The starting design was a 114-residue nanobody directed at a bacterial protein containing a CdiA C-terminal tRNA nuclease domain. All structures and binding effects described here were computed, and none was measured in a laboratory.

Target sequence, possibly a single domain of that protein: MRKDMGMIADWWYEDQGSLLELHTGYRNNIKMYLPDFTILTNEGEYEFEETKGWFPPKDYTKIKLALEQYDNPITLIFANLTNCKSNRPQYNRAMRLKPHLETKGGRLILDAGKSIFKPIQFMFEY

Starting nanobody, numbered sequentially rather than by an antibody scheme: DVQLQESGGGLVQAGGSLRLSCAASGSTYRPIAMGWWRQAPGKEREFVARITSRGTTVLADSVKGRFTISIDSAENTLALQMNRLKPEDTAVYYCFAFYRRNYWGQGTQVTVSS

The two are predicted to dock like this:
């Protein structure tokens, strides 16, 4: 549970220094992925969080590549992604990604609400 | 602050092998990744290989099957084993460590003669 700011050492919103290079396997084709949040744990390891309101196939591919090429946990967070007819393609993509997130120590959160995505909910200041 | 020191470069005949090492110091945090870039005279820097602390690797297509990247957690050193070297592998090889920014070594020259 990471609701307590004492559980992490530091965090950054859209940290340009955390821009991850993703190699596509063709020549020098490189995609770039900027996580919404970068977190430094008390154990001295980096973790990432990604918030989404919309989850198209290209975003699935990007996060899947990141999970394949890096070992840092990535948590994928939706405000409210339900398995209804209009959401089904996005819901199914998120559920396909879920085991990959978990293998690297991250989570899929389907119903977190927008306010939970803001770093200001962490009262950890330095 | 992170400091990186490369070693192991030199002159070798085509078909030969070299092993580069990179010692990292100055941080207790685990890097997101470590690796190697290279730069030949008059060319832009070229990605060679990257490894995470838990062993996930990415290699450039041009070196796949010939180069192996590894990390020795006991000695906190990064290694690049370069086999079947070609003249086009001639470059200055730079070690990097990624901690929300790249830290770079000074570079070590690798020269492959025909």
């Amino acid at each position: 549970m990471r609701k307590d700011m004492g559980m992490i050492a530091d965090w950054w919103y859209e940290d340009q220094g955390s821009l991850l290079e993703l190699h596509t396997g063709y020549r020098n084709n490189i995609k770039m992925y900027l996580p919404d949040f970068t977190i430094l744990t008390n154990e001295g390891e980096y973790e990432f969080e990604e918030t989404k309101g919309w989850f198209p196939p290209k975003d699935y591919t990007k996060i899947k590549l990141a999970l394949e090429q890096y070992d840092n946990p990535i948590t994928l967070i939706f405000a409210n992604l339900t398995n209804c007819k209009s959401n089904r393609p996005q819901y199914n993509r998120a559920m396909r990604l879920k085991p990959h997130l978990e293998t690297k120590g991250g989570r899929l959160i389907l119903d977190a609400g927008k306010s939970i995505f803001k770093p200001i909910q962490f009262m950890f200041e330095y | 602050d992170v400091q990186l020191q490369e070693s192991g470069g030199g002159l070798v005949q085509a078909g030969g092998s070299l092993r580069l090492s990179c010692a990292a110091s100055g941080s207790t945090y685990r890097p997101i990744a470590m690796g190697w870039w290279r730069q030949a005279p008059g060319k832009e820097r070229e990605f060679v290989a990257r490894i995470t602390s838990r062993g996930t690797t990415v290699l450039a297509d041009s070196v796949k099957g010939r180069f192996t990247i590894s990390i020795d957690s006991a000695e906190n050193t990064l290694a690049l084993q370069m086999n079947r070297l070609k003249p086009e592998d001639t470059a200055v090889y730079y070690c990097f460590a990624f901690y929300r920014r790249n830290y770079w070594g000074q570079g070590t020259q690798v020269t492959v003669s025909s």

All three binder loops reached the target. In CDR1, Y29 lay against target L40, R30 paired with G44 and E45, and I32 rested on Y46 and Y70. In CDR2, R50 hydrogen bonded to target E21, H23, Q69 and Y70, while T52, R54, T56 and V58 lined the Q69 to D71 stretch. Framework F47 met target H23. In CDR3, F98 covered target G17, S18 and L20, and R100 ran along W12, T38 and Y46, forming a salt bridge with D15.

## Variant 1: Y99L

Y99L in CDR3 gave a large predicted loss against the starting design, the first baseline. The tyrosine had only grazed target Y46, yet with leucine the binder could not be placed reliably. So light a contact did not explain the size of the loss.

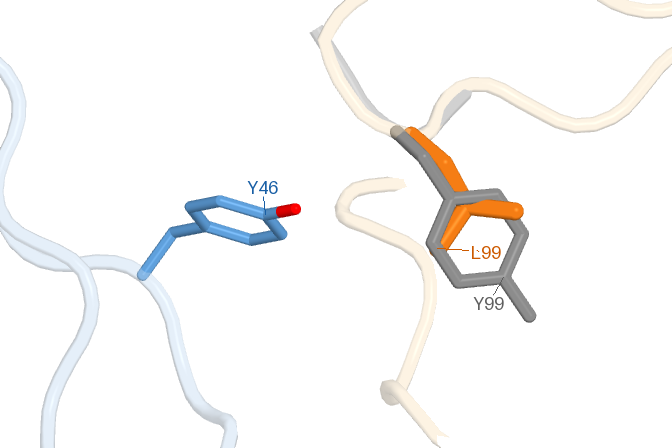
Y99L beside target Y46, with the old side chain gray, the new one orange and target residues blue. Dashes in these pictures mark polar contacts in a single prediction; only those that persist from model to model count as bonds in the text.

## Variant 2: R100V

R100V in CDR3 was expected to hurt. Valine kept the contacts with target W12 and Y46, added G17 and made a backbone hydrogen bond with S18, while binder Y99 gained one to Y46. However, the D15 salt bridge and T38 contact disappeared. In this version of the loop, the gains apparently did not cover those losses.

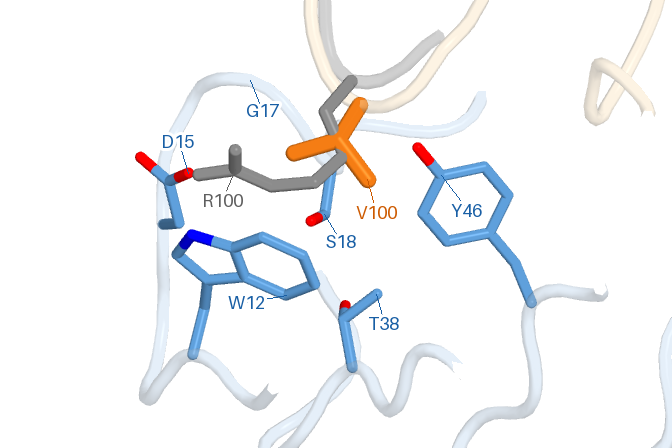
R100V with target W12, D15, G17, S18, T38 and Y46.

## Variant 3: Y29N

With Y29N in CDR1, predicted affinity decreased sharply. The tyrosine ring had leaned on target L40, and the smaller, polar asparagine left no dependable binding arrangement. This version of the binder may have relied on that nonpolar contact.

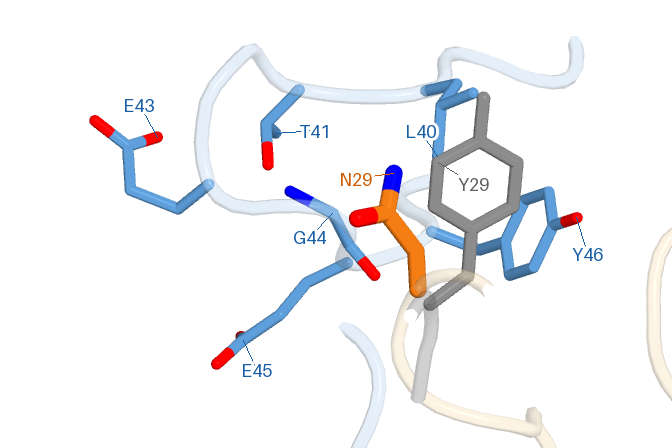
Y29N laid onto the baseline pose, near target L40, G44 and Y46.

## Variant 4: R50H

R50H in CDR2 came out behind in the prediction. Arginine had hydrogen bonded to the target's E21 backbone and to H23, Q69 and Y70. The binder now docked differently, with histidine against G44 and hydrogen bonded to Y46. A short ring probably could not span the partners reached by arginine's long side chain and multiple donors.

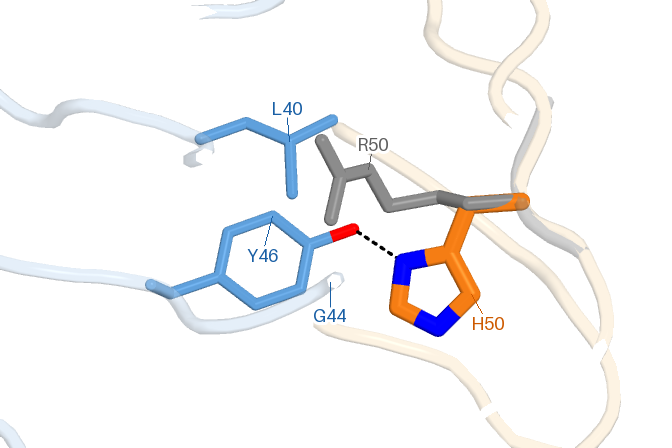
R50H with target L40, G44 and Y46, the old binder laid onto the new pose.

## Variant 5: R30F, T56S, R101T

Combining R30F, T56S and R101T, one in each CDR, produced a predicted loss. F30 kept the backbone bond to target G44 and still lay against E45, but could not form the salt bridge. S56 held its hydrogen bond to D71 and lost Q69, while T101 gave up a faint touch on G17. The missing charge pair was a plausible cause, though no replacement was isolated.

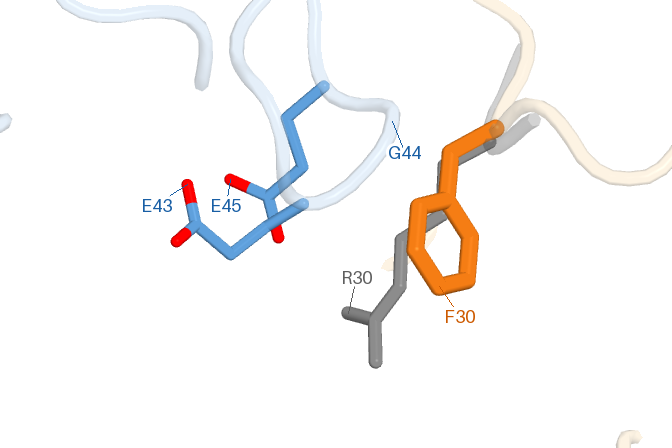
R30F beside target E43, G44 and E45.

## Variant 6: Y29V, T56S, V58R

Y29V in CDR1, with T56S and V58R in CDR2, was expected to hurt badly. The original residues had covered target L40, Q69 and H23, with T56 also bonding to D71. No trustworthy complex emerged afterward. Shrinking two side chains and putting a long, charged one in place of a compact valine offered several possible causes.

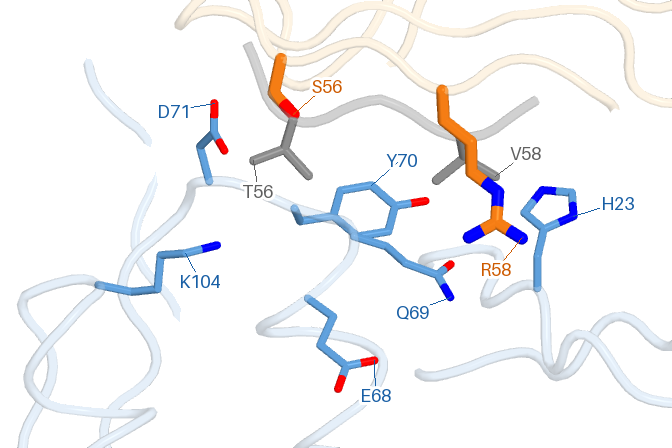
T56S and V58R near target H23, Q69, Y70 and D71.

## Variant 7: Y29F, F98L, Y99L

Y29F in CDR1, plus F98L and Y99L in CDR3, fell far behind in the prediction. These positions had met target L40, the G17/S18/L20 patch and, weakly, Y46. The variant's placement was too uncertain to read new contacts. Y99L alone had done similar damage, so little could be learned about the other two.

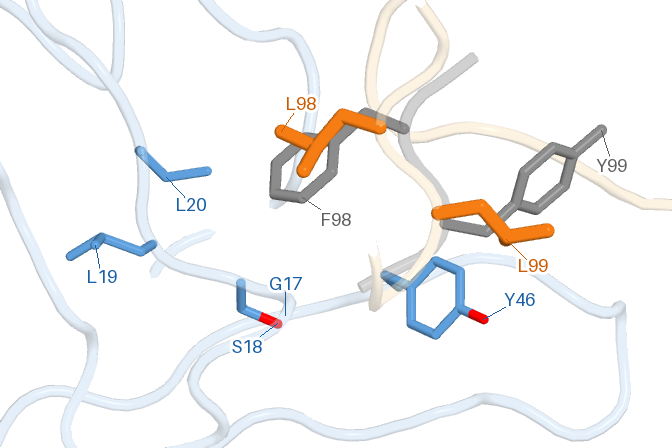
F98L and Y99L near target G17, S18, L20 and Y46.

## Variant 8: Y29S, G55S, R100L

A large predicted loss followed Y29S, G55S and R100L, spread across the three CDRs. The replacements removed the ring on target L40, added a side chain where glycine had skimmed D71, and eliminated the charge paired with D15. No convincing docking remained, and the blame could not be divided.

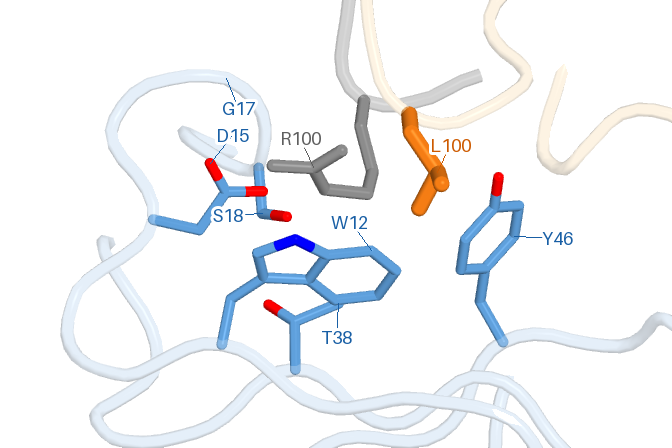
R100L laid onto the baseline pose, near target W12, D15, T38 and Y46.

## Variant 9: F98W

F98W in CDR3 lowered predicted affinity steeply. Phenylalanine had sat against target G17, S18 and L20, whereas tryptophan left the binder without a well-defined position. The larger ring system may not have fitted so close to the target backbone.

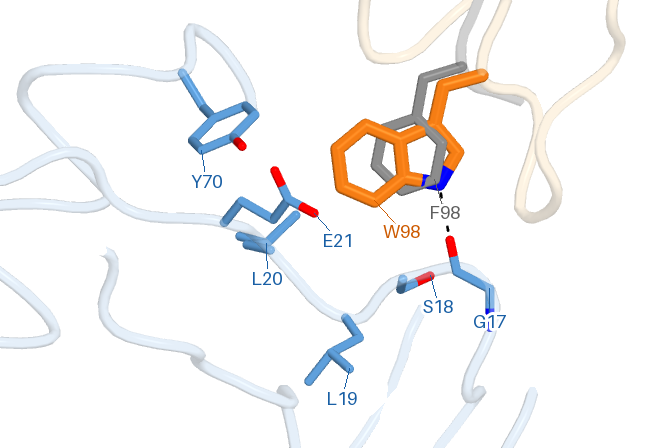
F98W near target G17, S18, L20 and Y70.

## Variant 10: N102R

N102R in CDR3 was expected to help. Asparagine had made no lasting contact, but arginine hydrogen bonded to the target's L19 backbone and lay against E21. Binder R100 also gained a backbone bond with S18, although F98 lost G17. Extra reach probably let an idle position join the interface, with positive charge suiting the acidic neighbor. This became the baseline.

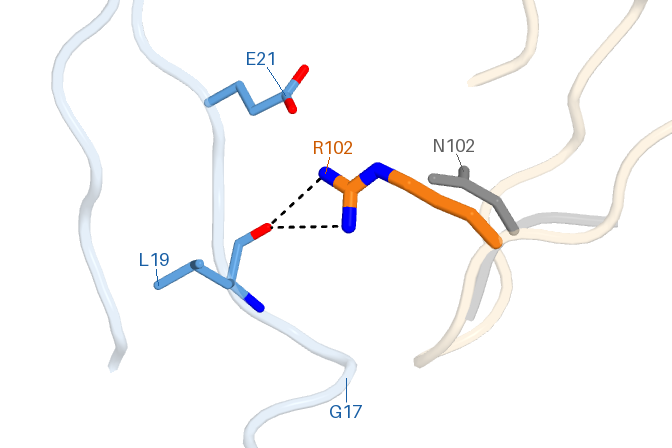
N102R with target G17, L19 and E21.

## Variant 11: R101P

Adding R101P in CDR3 left predicted affinity essentially unchanged. Proline brushed target G17 just as arginine had, and binder R100 lost its backbone bond with S18. The arginine side chain at 101 seemed dispensable, but the N102R baseline stayed.

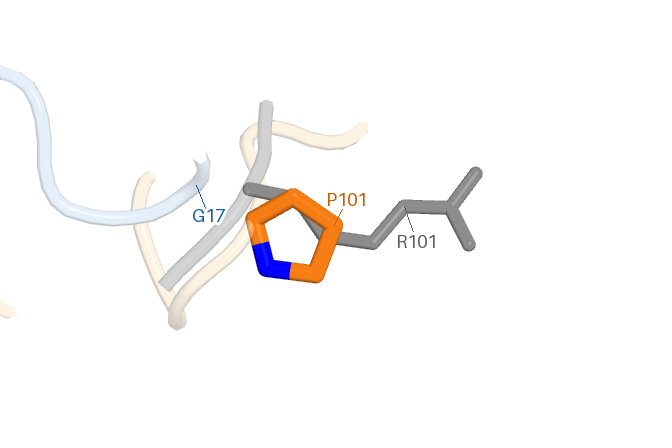
R101P beside target G17.

## Variant 12: R50H

On the N102R baseline, R50H brought a large predicted loss. The hydrogen bonds to target E21, H23, Q69 and Y70 vanished again, and the binder shifted so that histidine met L40, G44 and Y46. Seeing this on two backgrounds suggested that R50 helped set the binder's orientation.

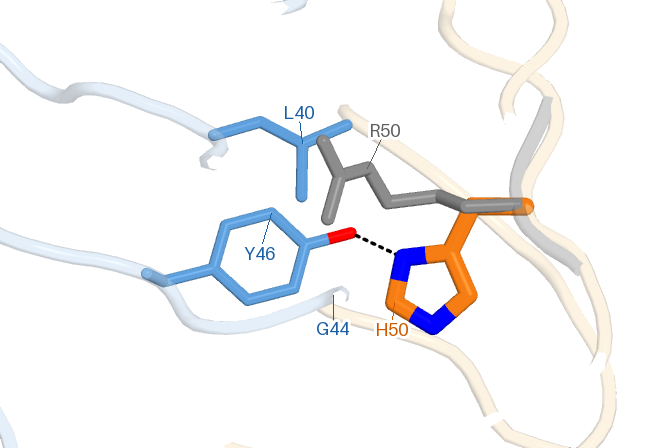
R50H with target L40, G44 and Y46, the old binder superimposed on the new pose.

## Variant 13: Y99W

Y99W in CDR3 came out behind the baseline in the prediction. Tryptophan made fuller contact with target Y46 than tyrosine had, but neighboring binder R100 lost its backbone bond with S18. That bond had also gone with R101P at no clear cost, so the contacts did not fully explain the result.

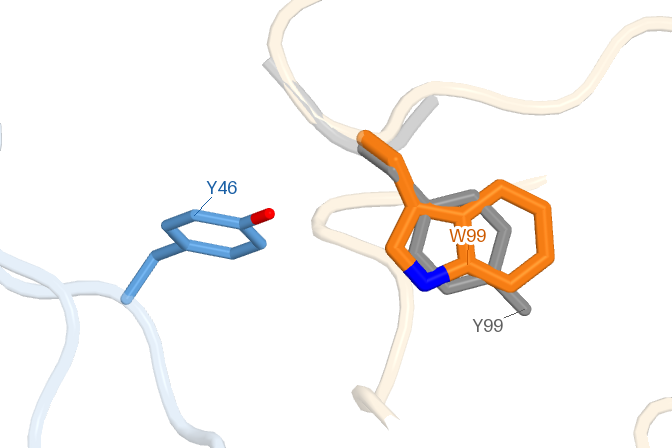
Y99W beside target Y46.

## Variant 14: I32L, R50N

I32L in CDR1 together with R50N in CDR2 was expected to hurt severely. The binder adopted another pose. Position 32 moved from target Y46, Y70 and N72 to W12, D15, G17 and S18, while N50 left the arginine's partners for L40 and Y46. This resembled the other replacements of R50, so I32L could not be judged separately.

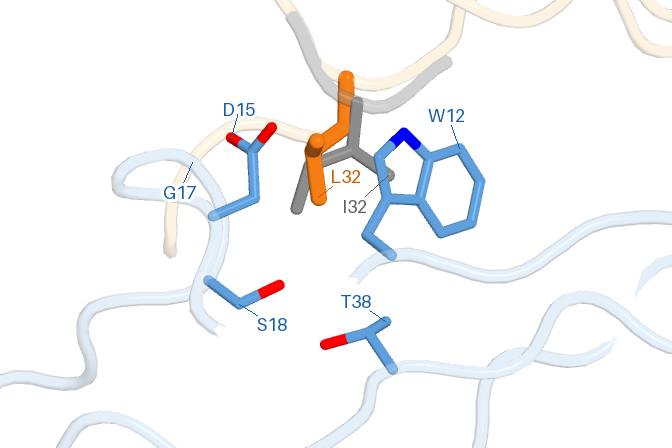
I32L near target W12, D15, G17 and S18, the old binder laid onto the new pose.

## Variant 15: T52S, Y99L, R100V

Predicted affinity increased with T52S in CDR2 plus Y99L and R100V in CDR3. S52 traded threonine's hydrogen bond to target D71 for one to the Q69 backbone, and lay against Y70 and D71. L99 settled onto Y46. V100 gave up the D15 salt bridge but kept W12, Y46 and the S18 backbone bond. Elsewhere, binder I32 reached target F48, and R54 and G55 gained hydrogen bonds to D71.

Y99L and R100V had each been predicted to hurt the starting design. Smaller side chains together, with R102 already present, may have let the loops seat more closely, but no single replacement could be credited. All three entered the baseline.

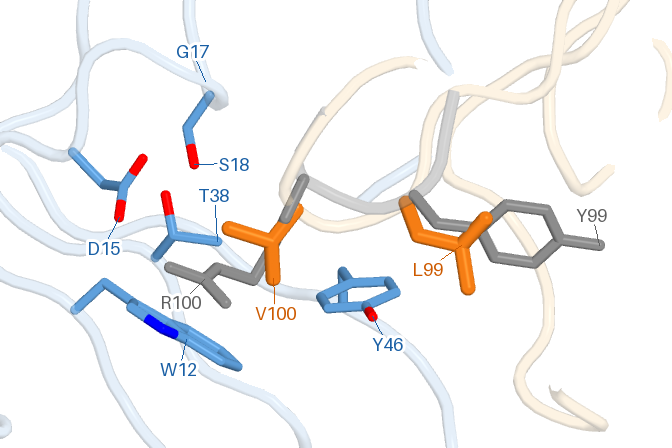
R100V and Y99L with target W12, D15, S18 and Y46.

## Variant 16: Y29N, R101P

Y29N in CDR1 and R101P in CDR3 together gave a predicted gain. N29 touched target L40 and G44 as tyrosine had, and P101 still only skimmed G17. Binder V100 gained contact with G17, while R54 and R102 lost hydrogen bonds to the D71 and G17 backbones, respectively.

These small shifts did not explain the gain. Proline may have stiffened the revised CDR3, and a better seated binder may no longer have needed the ring at 29. Both replacements were carried forward.

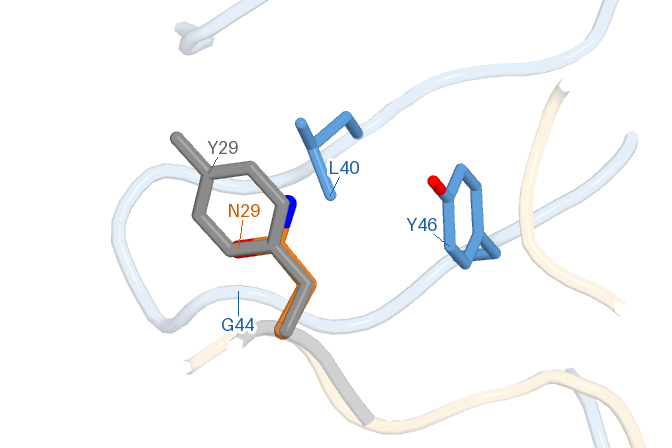
Y29N with target L40, G44 and Y46.

## Variant 17: R30S, S52R, R102F

R30S, S52R and R102F, one per CDR, landed far behind in the prediction, with no reliable pose. The replacements removed the charge paired with target E45, put a bulky residue where serine had fitted against Q69 to D71, and took away the side-chain donor to the L19 backbone. Any of these could have contributed, and the baseline stood.

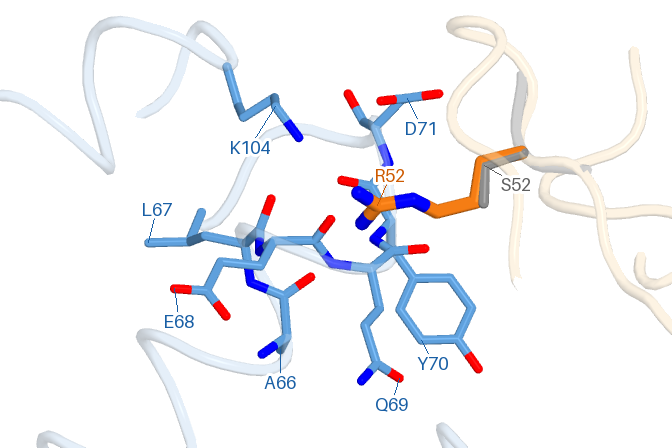
S52R laid onto the baseline pose, near target Q69, Y70 and D71.

## The resulting design

The best design overall was variant 16, carrying Y29N, T52S, Y99L, R100V, R101P and N102R. It came out far ahead of the start in the prediction, with a confidently modelled interface.

Final sequence: DVQLQESGGGLVQAGGSLRLSCAASGSTNRPIAMGWWRQAPGKEREFVARISSRGTTVLADSVKGRFTISIDSAENTLALQMNRLKPEDTAVYYCFAFLVPRYWGQGTQVTVSS

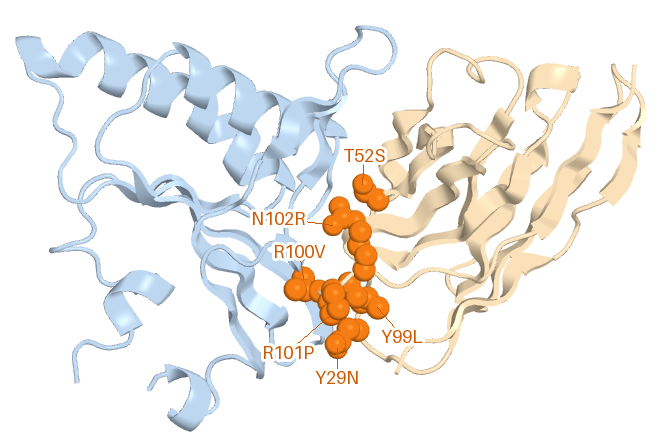
The final complex, with the target pale blue, the binder pale orange and side chains that differ from the start as orange spheres.

## What the target wanted

The predictions favored long hydrogen bond donors at two binder positions: R50, reaching target Q69, Y70 and the E21 backbone, and R102, reaching the L19 backbone. These had the clearest support from single replacements. They also favored designs that kept R30 and R54 paired with target E45, and small residues at 52, 55 and 56 around D71, though those positions were never tested alone.

Nonpolar side chains of moderate size suited the target's aromatic surface. Binder I32, L99 and V100 covered Y46 and nearby W12, F48 and Y70, while F98 lay on S18, L20 and Y70, and F47 and V58 met H23. The D15 salt bridge and the ring at 29 were dispensable only in the later combinations.

The predictions argued against shortening R50, placing tryptophan at 98 or 99, and judging a replacement apart from its background. Y29N, Y99L and R100V were each expected to hurt alone, yet all belonged to the design with the best predicted binding.